The target was DNA-directed RNA polymerase subunit Rpo6, from Archaea.

Target sequence: MSRTLKRYDKYIEAEKKIKIGSIFITRYERSRIIGARALQLAFQASPFIEIPQGVNDPLEIATYELENKMLPITIRRHLPNGTSQDVPVKWLINENY

Starting nanobody, numbered sequentially along its chain: QVQLVESGGGLAQAGGSLRLSCAASGRLSSDYVMAWFRQPPGKEREFVAAGSWSGSSTYYADSVKGRFTISRDNAKNTVYLQMNSLKPEDTAVYYCAAVRLRLSSNLDELSYWGQGTQVTVSS

In silico complex, binder last:
Amino acid sequence: MSRTLKRYDKYIEAEKKIKIGSIFITRYERSRIIGARALQLAFQASPFIEIPQGVNDPLEIATYELENKMLPITIRRHLPNGTSQDVPVKWLINENY
Amino acid sequence: QVQLVESGGGLAQAGGSLRLSCAASGRLSSDYVMAWFRQPPGKEREFVAAGSWSGSSTYYADSVKGRFTISRDNAKNTVYLQMNSLKPEDTAVYYCAAVRLRLSSNLDELSYWGQGTQVTVSS
Repeated sequence: MSRTLKRYDKYIEAEKKIKIGSIFITRYERSRIIGARALQLAFQASPFIEIPQGVNDPLEIATYELENKMLPITIRRHLPNGTSQDVPVKWLINENY
Repeated sequence: QVQLVESGGGLAQAGGSLRLSCAASGRLSSDYVMAWFRQPPGKEREFVAAGSWSGSSTYYADSVKGRFTISRDNAKNTVYLQMNSLKPEDTAVYYCAAVRLRLSSNLDELSYWGQGTQVTVSS
């Protein structure tokens, strides 16, 4: 199966599940998640993933955890009418921009 | 609900000092850590300093260690960042954060963030 077809399938699945906002994690969402998680790691929280050799910076570790979809965090998104959805971070597509 | 409000930002000369304040409205529990982050122009938000609830444990980014000091006044529900020996590369929007040490299922319960205060250091 080609890498292009596999990526297209995950976009379709994300669109089915995510009702509010983009299927992509926003810059603000990403920044808040990585910052909060890095702080937890700095205070000796256990990482959710095997850390590559040479990676010691909590921000790098948190970024790695996010990019590998290992963080059990939800984001609450709102419509102007007050409707909300709790979106698991692992559902969101994290395309580097 | 907790709201964080930063103050004390502004313009400083290289080598100068500024003191940032972060006032928390509402009640934070002892499982929150208070922290400062900053976002330099055109760059990602980066960690600056953090302190435990009791003040007994502090962490600093290497780029600020020895120059910046985090402290707190629990009676005023306020956290401070004393910034000495300022450099132009310290120019950024500085954000105060309160982050729960245990992982929560919801980001809004995991952390609270202020709106930021601008610090500009001229050479």

The structures and binding effects described here were all predicted, not measured.

The first mutant changed the binder's valine 33 to histidine in CDR1, and serine 105 to valine and leucine 107 to phenylalanine in CDR3. It was inferior by the score to the starting design, which remained the template. Neither could be placed reliably on the target, so no contacts explained the difference.

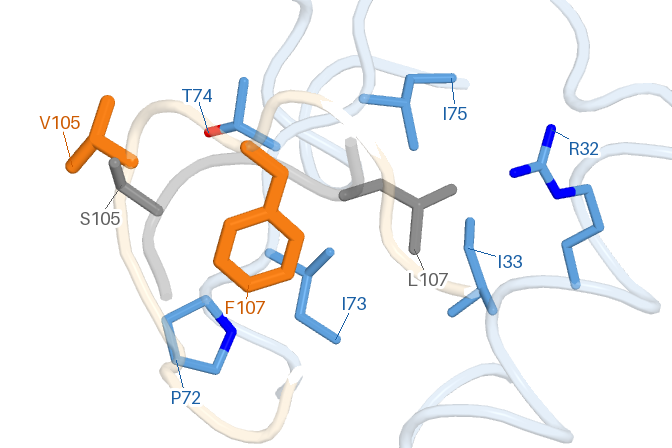
Leucine 107 to phenylalanine and serine 105 to valine, with old side chains gray, new ones orange, and target residues, including Arg32, Ile33 and Thr74, blue. Here and below, any dashes link polar atoms that lie close in one sampled model; some don't hold up in repeat predictions, and the text doesn't count them.

Valine 33 to isoleucine was combined with valine 99 to histidine and asparagine 106 to serine in CDR3. Predicted binding was weaker. Again there was no dependable model of the complex to interpret.

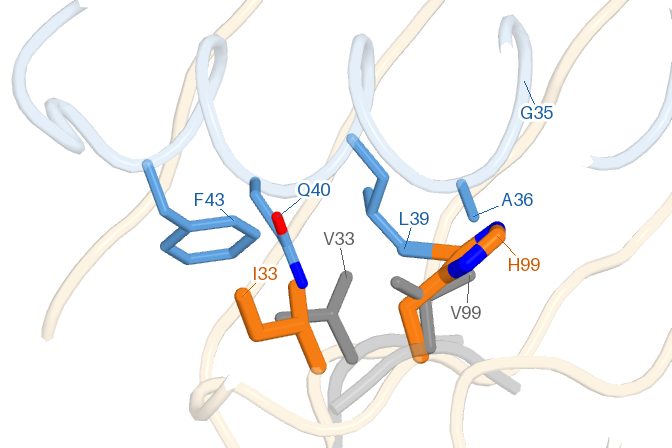
Valine 99 to histidine and valine 33 to isoleucine, with target Ala36, Leu39 and Phe43.

In CDR3, leucine 103 to valine, serine 104 to threonine and leucine 107 to phenylalanine came together. This mutant was superior by the score and became the template. A credible binding mode now appeared: Val103 rested against target Phe48, and Thr104 grazed target Pro72 and Ile73. Phe107 lay among target Tyr28, Glu29, Arg32, Ile33, Ile73 and Ile75, with its backbone hydrogen-bonded to that of target Thr74. An aromatic ring plausibly suited this partly hydrophobic site between helix and strand, although the same substitution had not been enough in the first mutant.

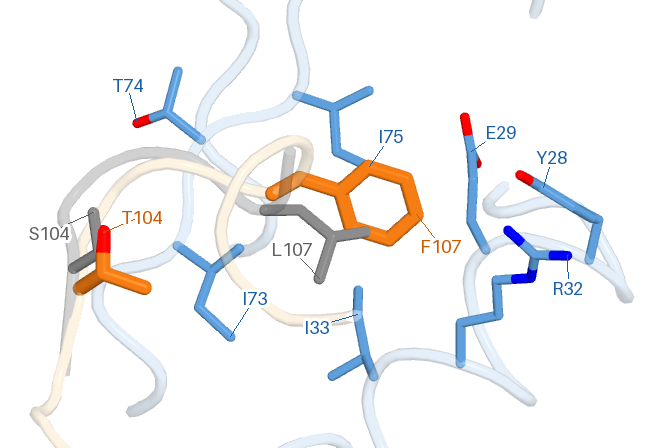
Leucine 107 to phenylalanine and serine 104 to threonine, with target Tyr28, Arg32, Ile33 and Ile75.

The next mutant joined valine 33 to histidine with two CDR2 substitutions, glycine 51 to methionine and tyrosine 59 to methionine. Predicted binding was far weaker. In the template, Val33 had leaned on target Phe43, Gly51 had just reached that ring, and Tyr59 had met target Ala42. The mutant had no reliable placement, leaving the responsible substitution unclear.

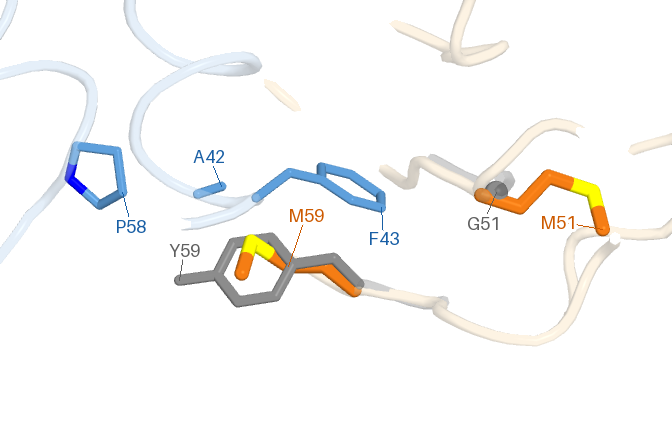
Tyrosine 59 to methionine and glycine 51 to methionine, laid onto the template's pose, with target Ala42 and Phe43.

Valine 103 to threonine, serine 105 to tyrosine and serine 111 to arginine, all in CDR3, gave a mutant far inferior by the score. Its binding mode was uncertain. Threonine may have been too polar beside target Phe48, tyrosine too bulky where Ser105 had paired backbones with target Thr74, or arginine repelled by target Arg32, which Ser111 had brushed.

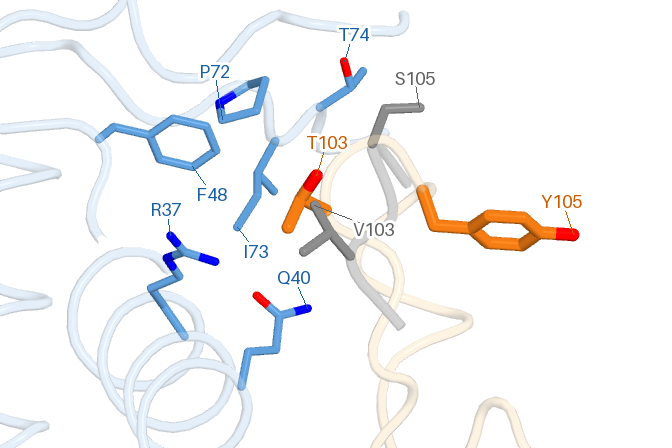
Valine 103 to threonine and serine 105 to tyrosine, with target Phe48, Pro72 and Thr74.

Valine 103 to leucine and threonine 104 to serine restored two starting residues, alongside serine 111 to aspartate. Predicted binding was much weaker, and the complex could no longer be modelled with confidence. Keeping Phe107 and offering a negative charge near target Arg32 did not preserve it. This hinted that Val103 and Thr104 mattered beside target Phe48 and Pro72, though the aspartate could also have been responsible.

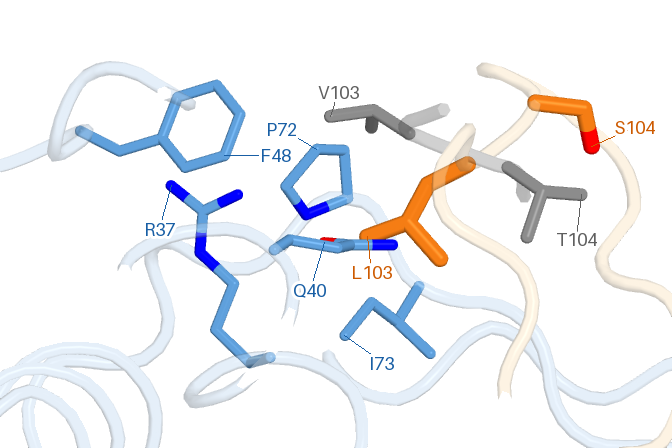
Valine 103 to leucine and threonine 104 to serine, with target Phe48, Pro72 and Ile73.

Glycine 51 to methionine was tried with arginine 100 to threonine and serine 105 to valine in CDR3. Predicted binding was far stronger, and all three were carried forward. Met51 only skimmed target Phe43, as glycine had, and Thr100 kept the backbone hydrogen bond to target Gln40. Val105 retained the backbone pairing with target Thr74 and extended it to target Pro72. Nearby, Thr104 settled against that proline and Asn106 gained a hydrogen bond to target Thr74, while binder Phe37 and Leu101 lost their packing against target Gly35 and Phe43, respectively. Valine and threonine branch at the beta carbon and favor extended backbones, so they may have helped CDR3 lie along the target's strand, though neither was tested alone.

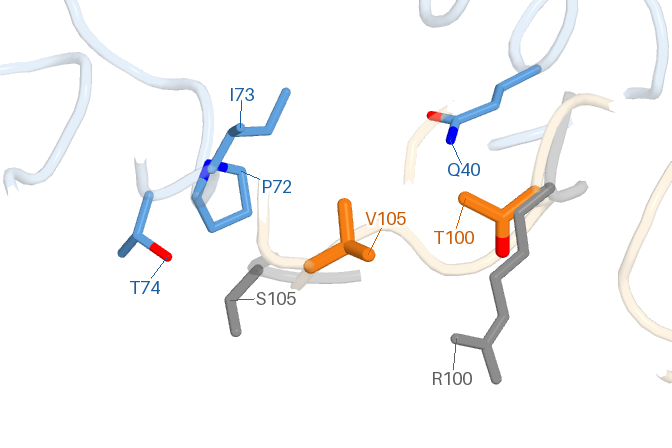
Serine 105 to valine and arginine 100 to threonine, with target Gln40, Pro72 and Thr74.

The binder next received leucine 28 to isoleucine in CDR1, valine 33 to histidine and tyrosine 59 to methionine. The result was inferior by the score. Position 28 made no lasting target contact in either form, and Met59 covered target Ala42 and Phe43 as tyrosine had. His33 kept valine's contact with target Phe43 but not with Leu39, and binder Leu101 stopped packing against target Gln40. This thinner packing may have accounted for the decline.

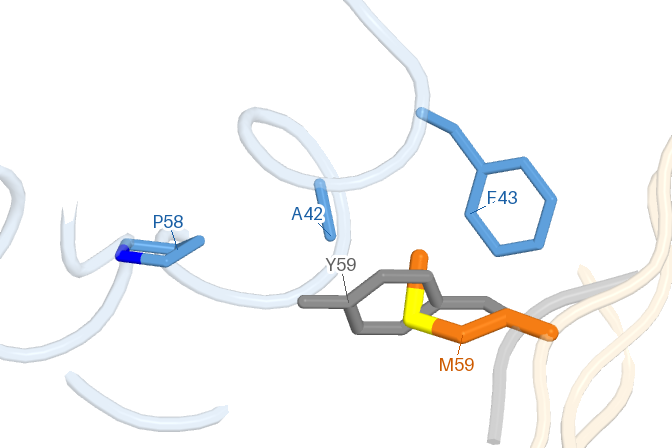
Tyrosine 59 to methionine, with target Ala42, Phe43 and Pro58.

With phenylalanine 107 to tyrosine, leucine 110 to tyrosine and serine 111 to threonine in CDR3, predicted binding was far weaker. No trustworthy arrangement of the complex emerged. Phe107 had been closely surrounded, and Leu110 had fitted against target Ile33 and Ala36, so these sites may have lacked room for larger, more polar side chains. Ser111 had made only a glancing contact with target Arg32.

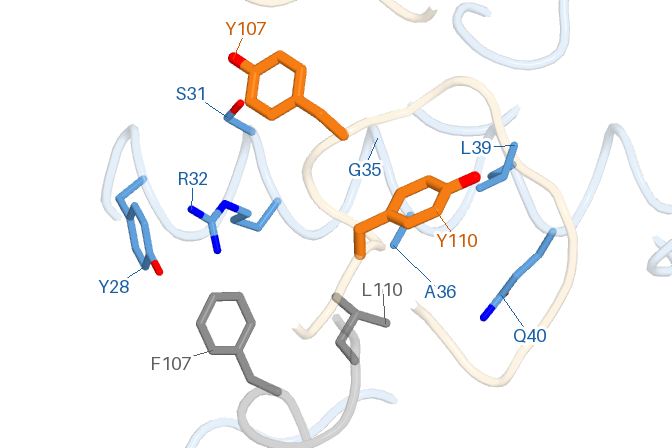
Phenylalanine 107 to tyrosine and leucine 110 to tyrosine, laid onto the template's pose, with target Tyr28, Arg32 and Ala36.

Another mutant carried threonine 100 to arginine, valine 103 to leucine and asparagine 106 to serine. By the score it was greatly inferior. Arg100 preserved the backbone bond to target Gln40, but Leu103 left target Phe48, and the shorter Ser106 lost the hydrogen bond to target Thr74. Target Pro72 also lost its packing with Thr104 and its bond to Val105. Leu101 regained target Phe43, apparently too little to offset the loosening along the strand.

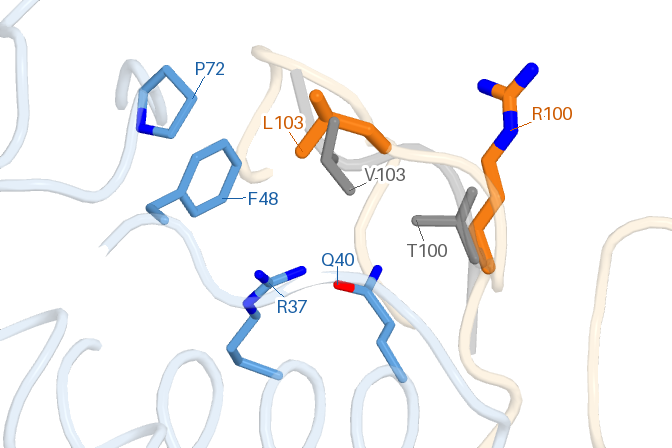
Valine 103 to leucine and threonine 100 to arginine, with target Arg37, Gln40, Phe48 and Pro72.

Tyrosine 59 to arginine, threonine 104 to asparagine and phenylalanine 107 to asparagine made predicted binding much weaker. Arg59 still met target Phe43 and Asn104 still met target Pro72, while Arg59 and Asn107 formed new hydrogen bonds to the target backbone at Ala42 and Arg76, respectively. However, the broad packing of Phe107 shrank to target Ile75 alone, and the bonds from Val105 to target Pro72 and from Asn106 to target Thr74 disappeared. New hydrogen bonds, which must compete with water, probably could not repay these losses.

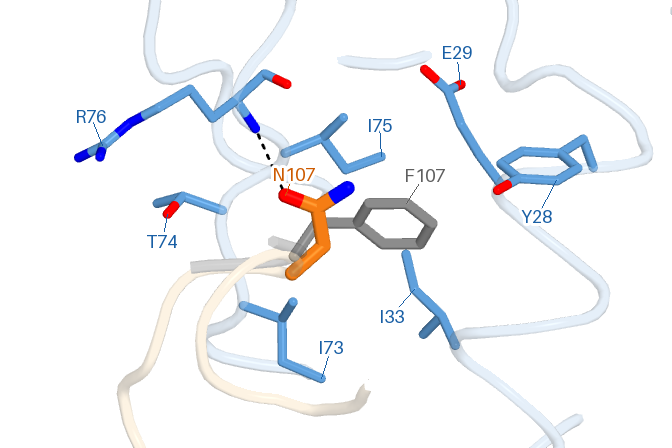
Phenylalanine 107 to asparagine, with target Tyr28, Ile33, Ile75 and Arg76.

Valine 33 to histidine and tyrosine 59 to methionine were then combined with leucine 101 to valine in CDR3. The mutant was superior by the score and replaced the template. Met59 kept the contacts with target Ala42 and Phe43, and His33 stayed against that ring. Binder positions 33 and 47 both lost their packing with target Leu39, and Val101 only brushed target Gln40, where leucine had packed. The contacts therefore did not explain the gain. The earlier mutant with His33 and Met59 but Ile28 and Leu101 had fared worse, which suggested a benefit from Val101 without isolating it.

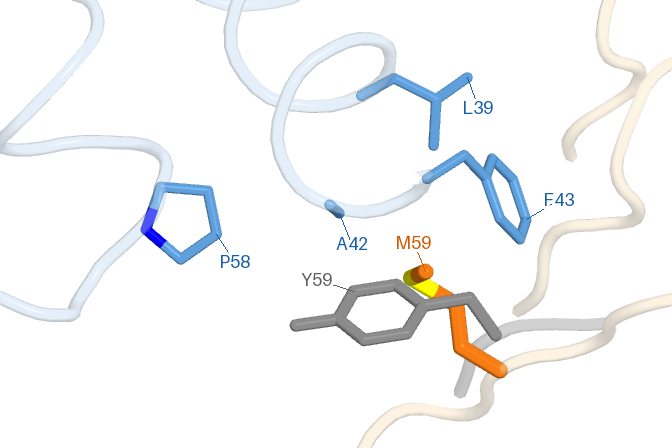
Tyrosine 59 to methionine, with target Leu39, Ala42 and Phe43.

Valine 103 to leucine, phenylalanine 107 to isoleucine and leucine 110 to glutamine followed. Predicted binding was far weaker. Leu103 stayed on target Phe48 this time, but Ile107 did not reach target Tyr28 or Glu29, and Gln110 kept target Ala36 while losing Ile33. Ser111 gained a backbone hydrogen bond to target Arg32, and Val105 lost its bond to target Pro72. Reduced nonpolar coverage of the target helix was a plausible cause.

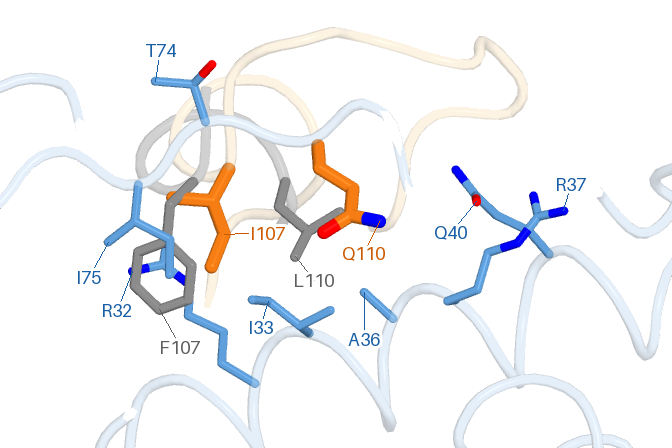
Phenylalanine 107 to isoleucine and leucine 110 to glutamine, with target Arg32, Ile33, Ala36 and Ile75.

A mutant with histidine 33 to valine, valine 99 to isoleucine and valine 103 to leucine was far inferior by the score. It could not be positioned with any certainty. Val99 had nestled against target Ala36 and Leu39, and Val103 against target Phe48, so an extra carbon at either may have disturbed the fit. Val33 seemed a less likely cause, having sat against target Phe43 in earlier templates.

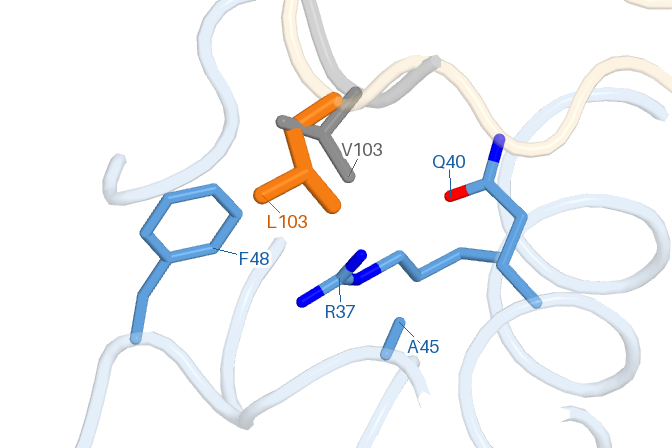
Valine 103 to leucine, with target Arg37, Gln40 and Phe48.

Threonine 58 to arginine in CDR2 accompanied valine 101 to isoleucine and phenylalanine 107 to valine. Predicted binding became much weaker. Positions 58 and 101 lost their faint contacts with target Phe43 and Gln40, and Val107 lost target Ile33 and the backbone bond to Thr74. The binder shifted: Val103 left target Phe48 to pair with Thr74, Ser57 came off target Phe43, and Arg102 lost its bond to target Gln40. The small valine may have been unable to hold the loop in register.

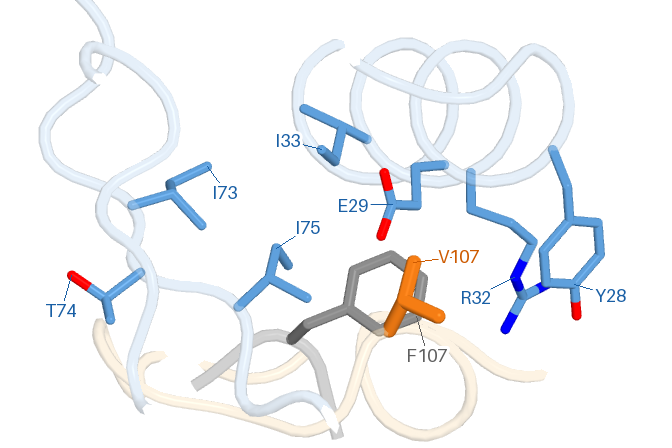
Phenylalanine 107 to valine, with target Tyr28, Arg32, Ile33 and Thr74.

Valine 99 to isoleucine, threonine 100 to arginine and arginine 102 to lysine altered the start of CDR3. The score placed this mutant far below the template. Ile99 added target Gln40 to valine's contacts, and Arg100 kept its backbone bond to that glutamine, but Lys102 did not. Thr104 and Val105 again lost their hold on target Pro72, as in the previous mutant that restored Arg100. Position 100 may thus have influenced the shape of the loop farther along.

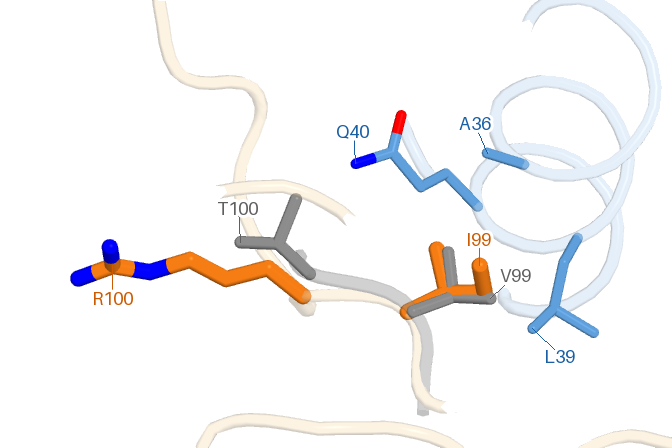
Valine 99 to isoleucine and threonine 100 to arginine, with target Ala36, Leu39 and Gln40.

Histidine 33 to tyrosine, methionine 59 to tryptophan and valine 101 to tyrosine put a large aromatic residue in each CDR. Predicted binding was far weaker, with no convincing placement on the target. His33 and Met59 had both lain against target Phe43, and Val101 near target Gln40, so the larger rings may have crowded this end of the helix.

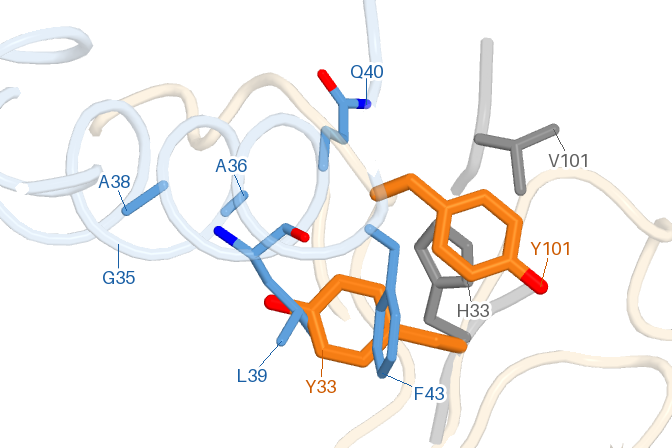
Histidine 33 to tyrosine and valine 101 to tyrosine, laid onto the template's pose, with target Leu39, Gln40 and Phe43.

The best design was the template formed by adding valine 33 to histidine, tyrosine 59 to methionine and leucine 101 to valine. It inherited Met51, Thr100, Val103, Thr104, Val105 and Phe107 from earlier mutants. Its predicted binding was far stronger than that of the starting design, and its interface was modelled with confidence.

Final sequence: QVQLVESGGGLAQAGGSLRLSCAASGRLSSDYHMAWFRQPPGKEREFVAAMSWSGSSTMYADSVKGRFTISRDNAKNTVYLQMNSLKPEDTAVYYCAAVTVRVTVNFDELSYWGQGTQVTVSS

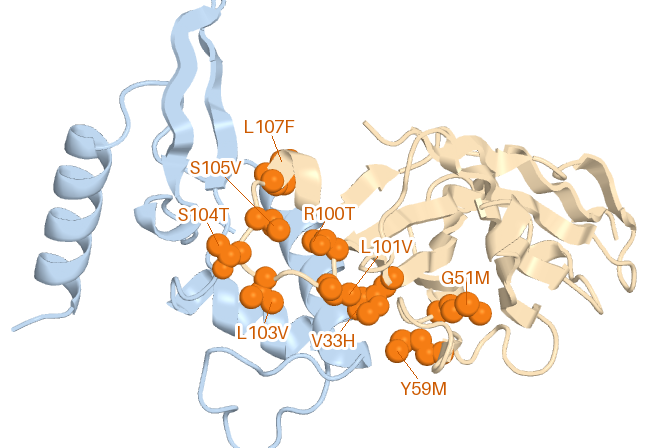
The whole final complex, with the target pale blue, the binder pale orange, and side chains that differ from the start as orange spheres.

The predictions favored an interface carried mainly by CDR3. Phenylalanine at binder position 107 covered target Tyr28, Glu29, Arg32, Ile33 and Ile75. Aliphatic side chains supplied further packing: Leu110 against target Ile33 and Ala36, Val99 against target Ala36 and Leu39, and Val103 against target Phe48. The binder's backbone bonded to target Gln40 from positions 100 and 102, and paired with target Pro72 and Thr74 through positions 105 and 107. Compact, beta-branched residues at 100, 101 and 103 to 105 accompanied this arrangement and may have supported it. Outside CDR3, binder His33, Ala50, Ser52, Ser57 and Met59 surrounded target Phe43 with small or medium side chains, while framework Trp113 lay against target Arg32.

The predictions disfavored mutants that replaced Phe107 or Leu110, enlarged Val99, returned leucine to 103 or arginine to 100, added several large rings around target Phe43, or broke the backbone bond to target Pro72. Because substitutions always came in groups, these cautions were better supported where they recurred, as at binder positions 103 and 107.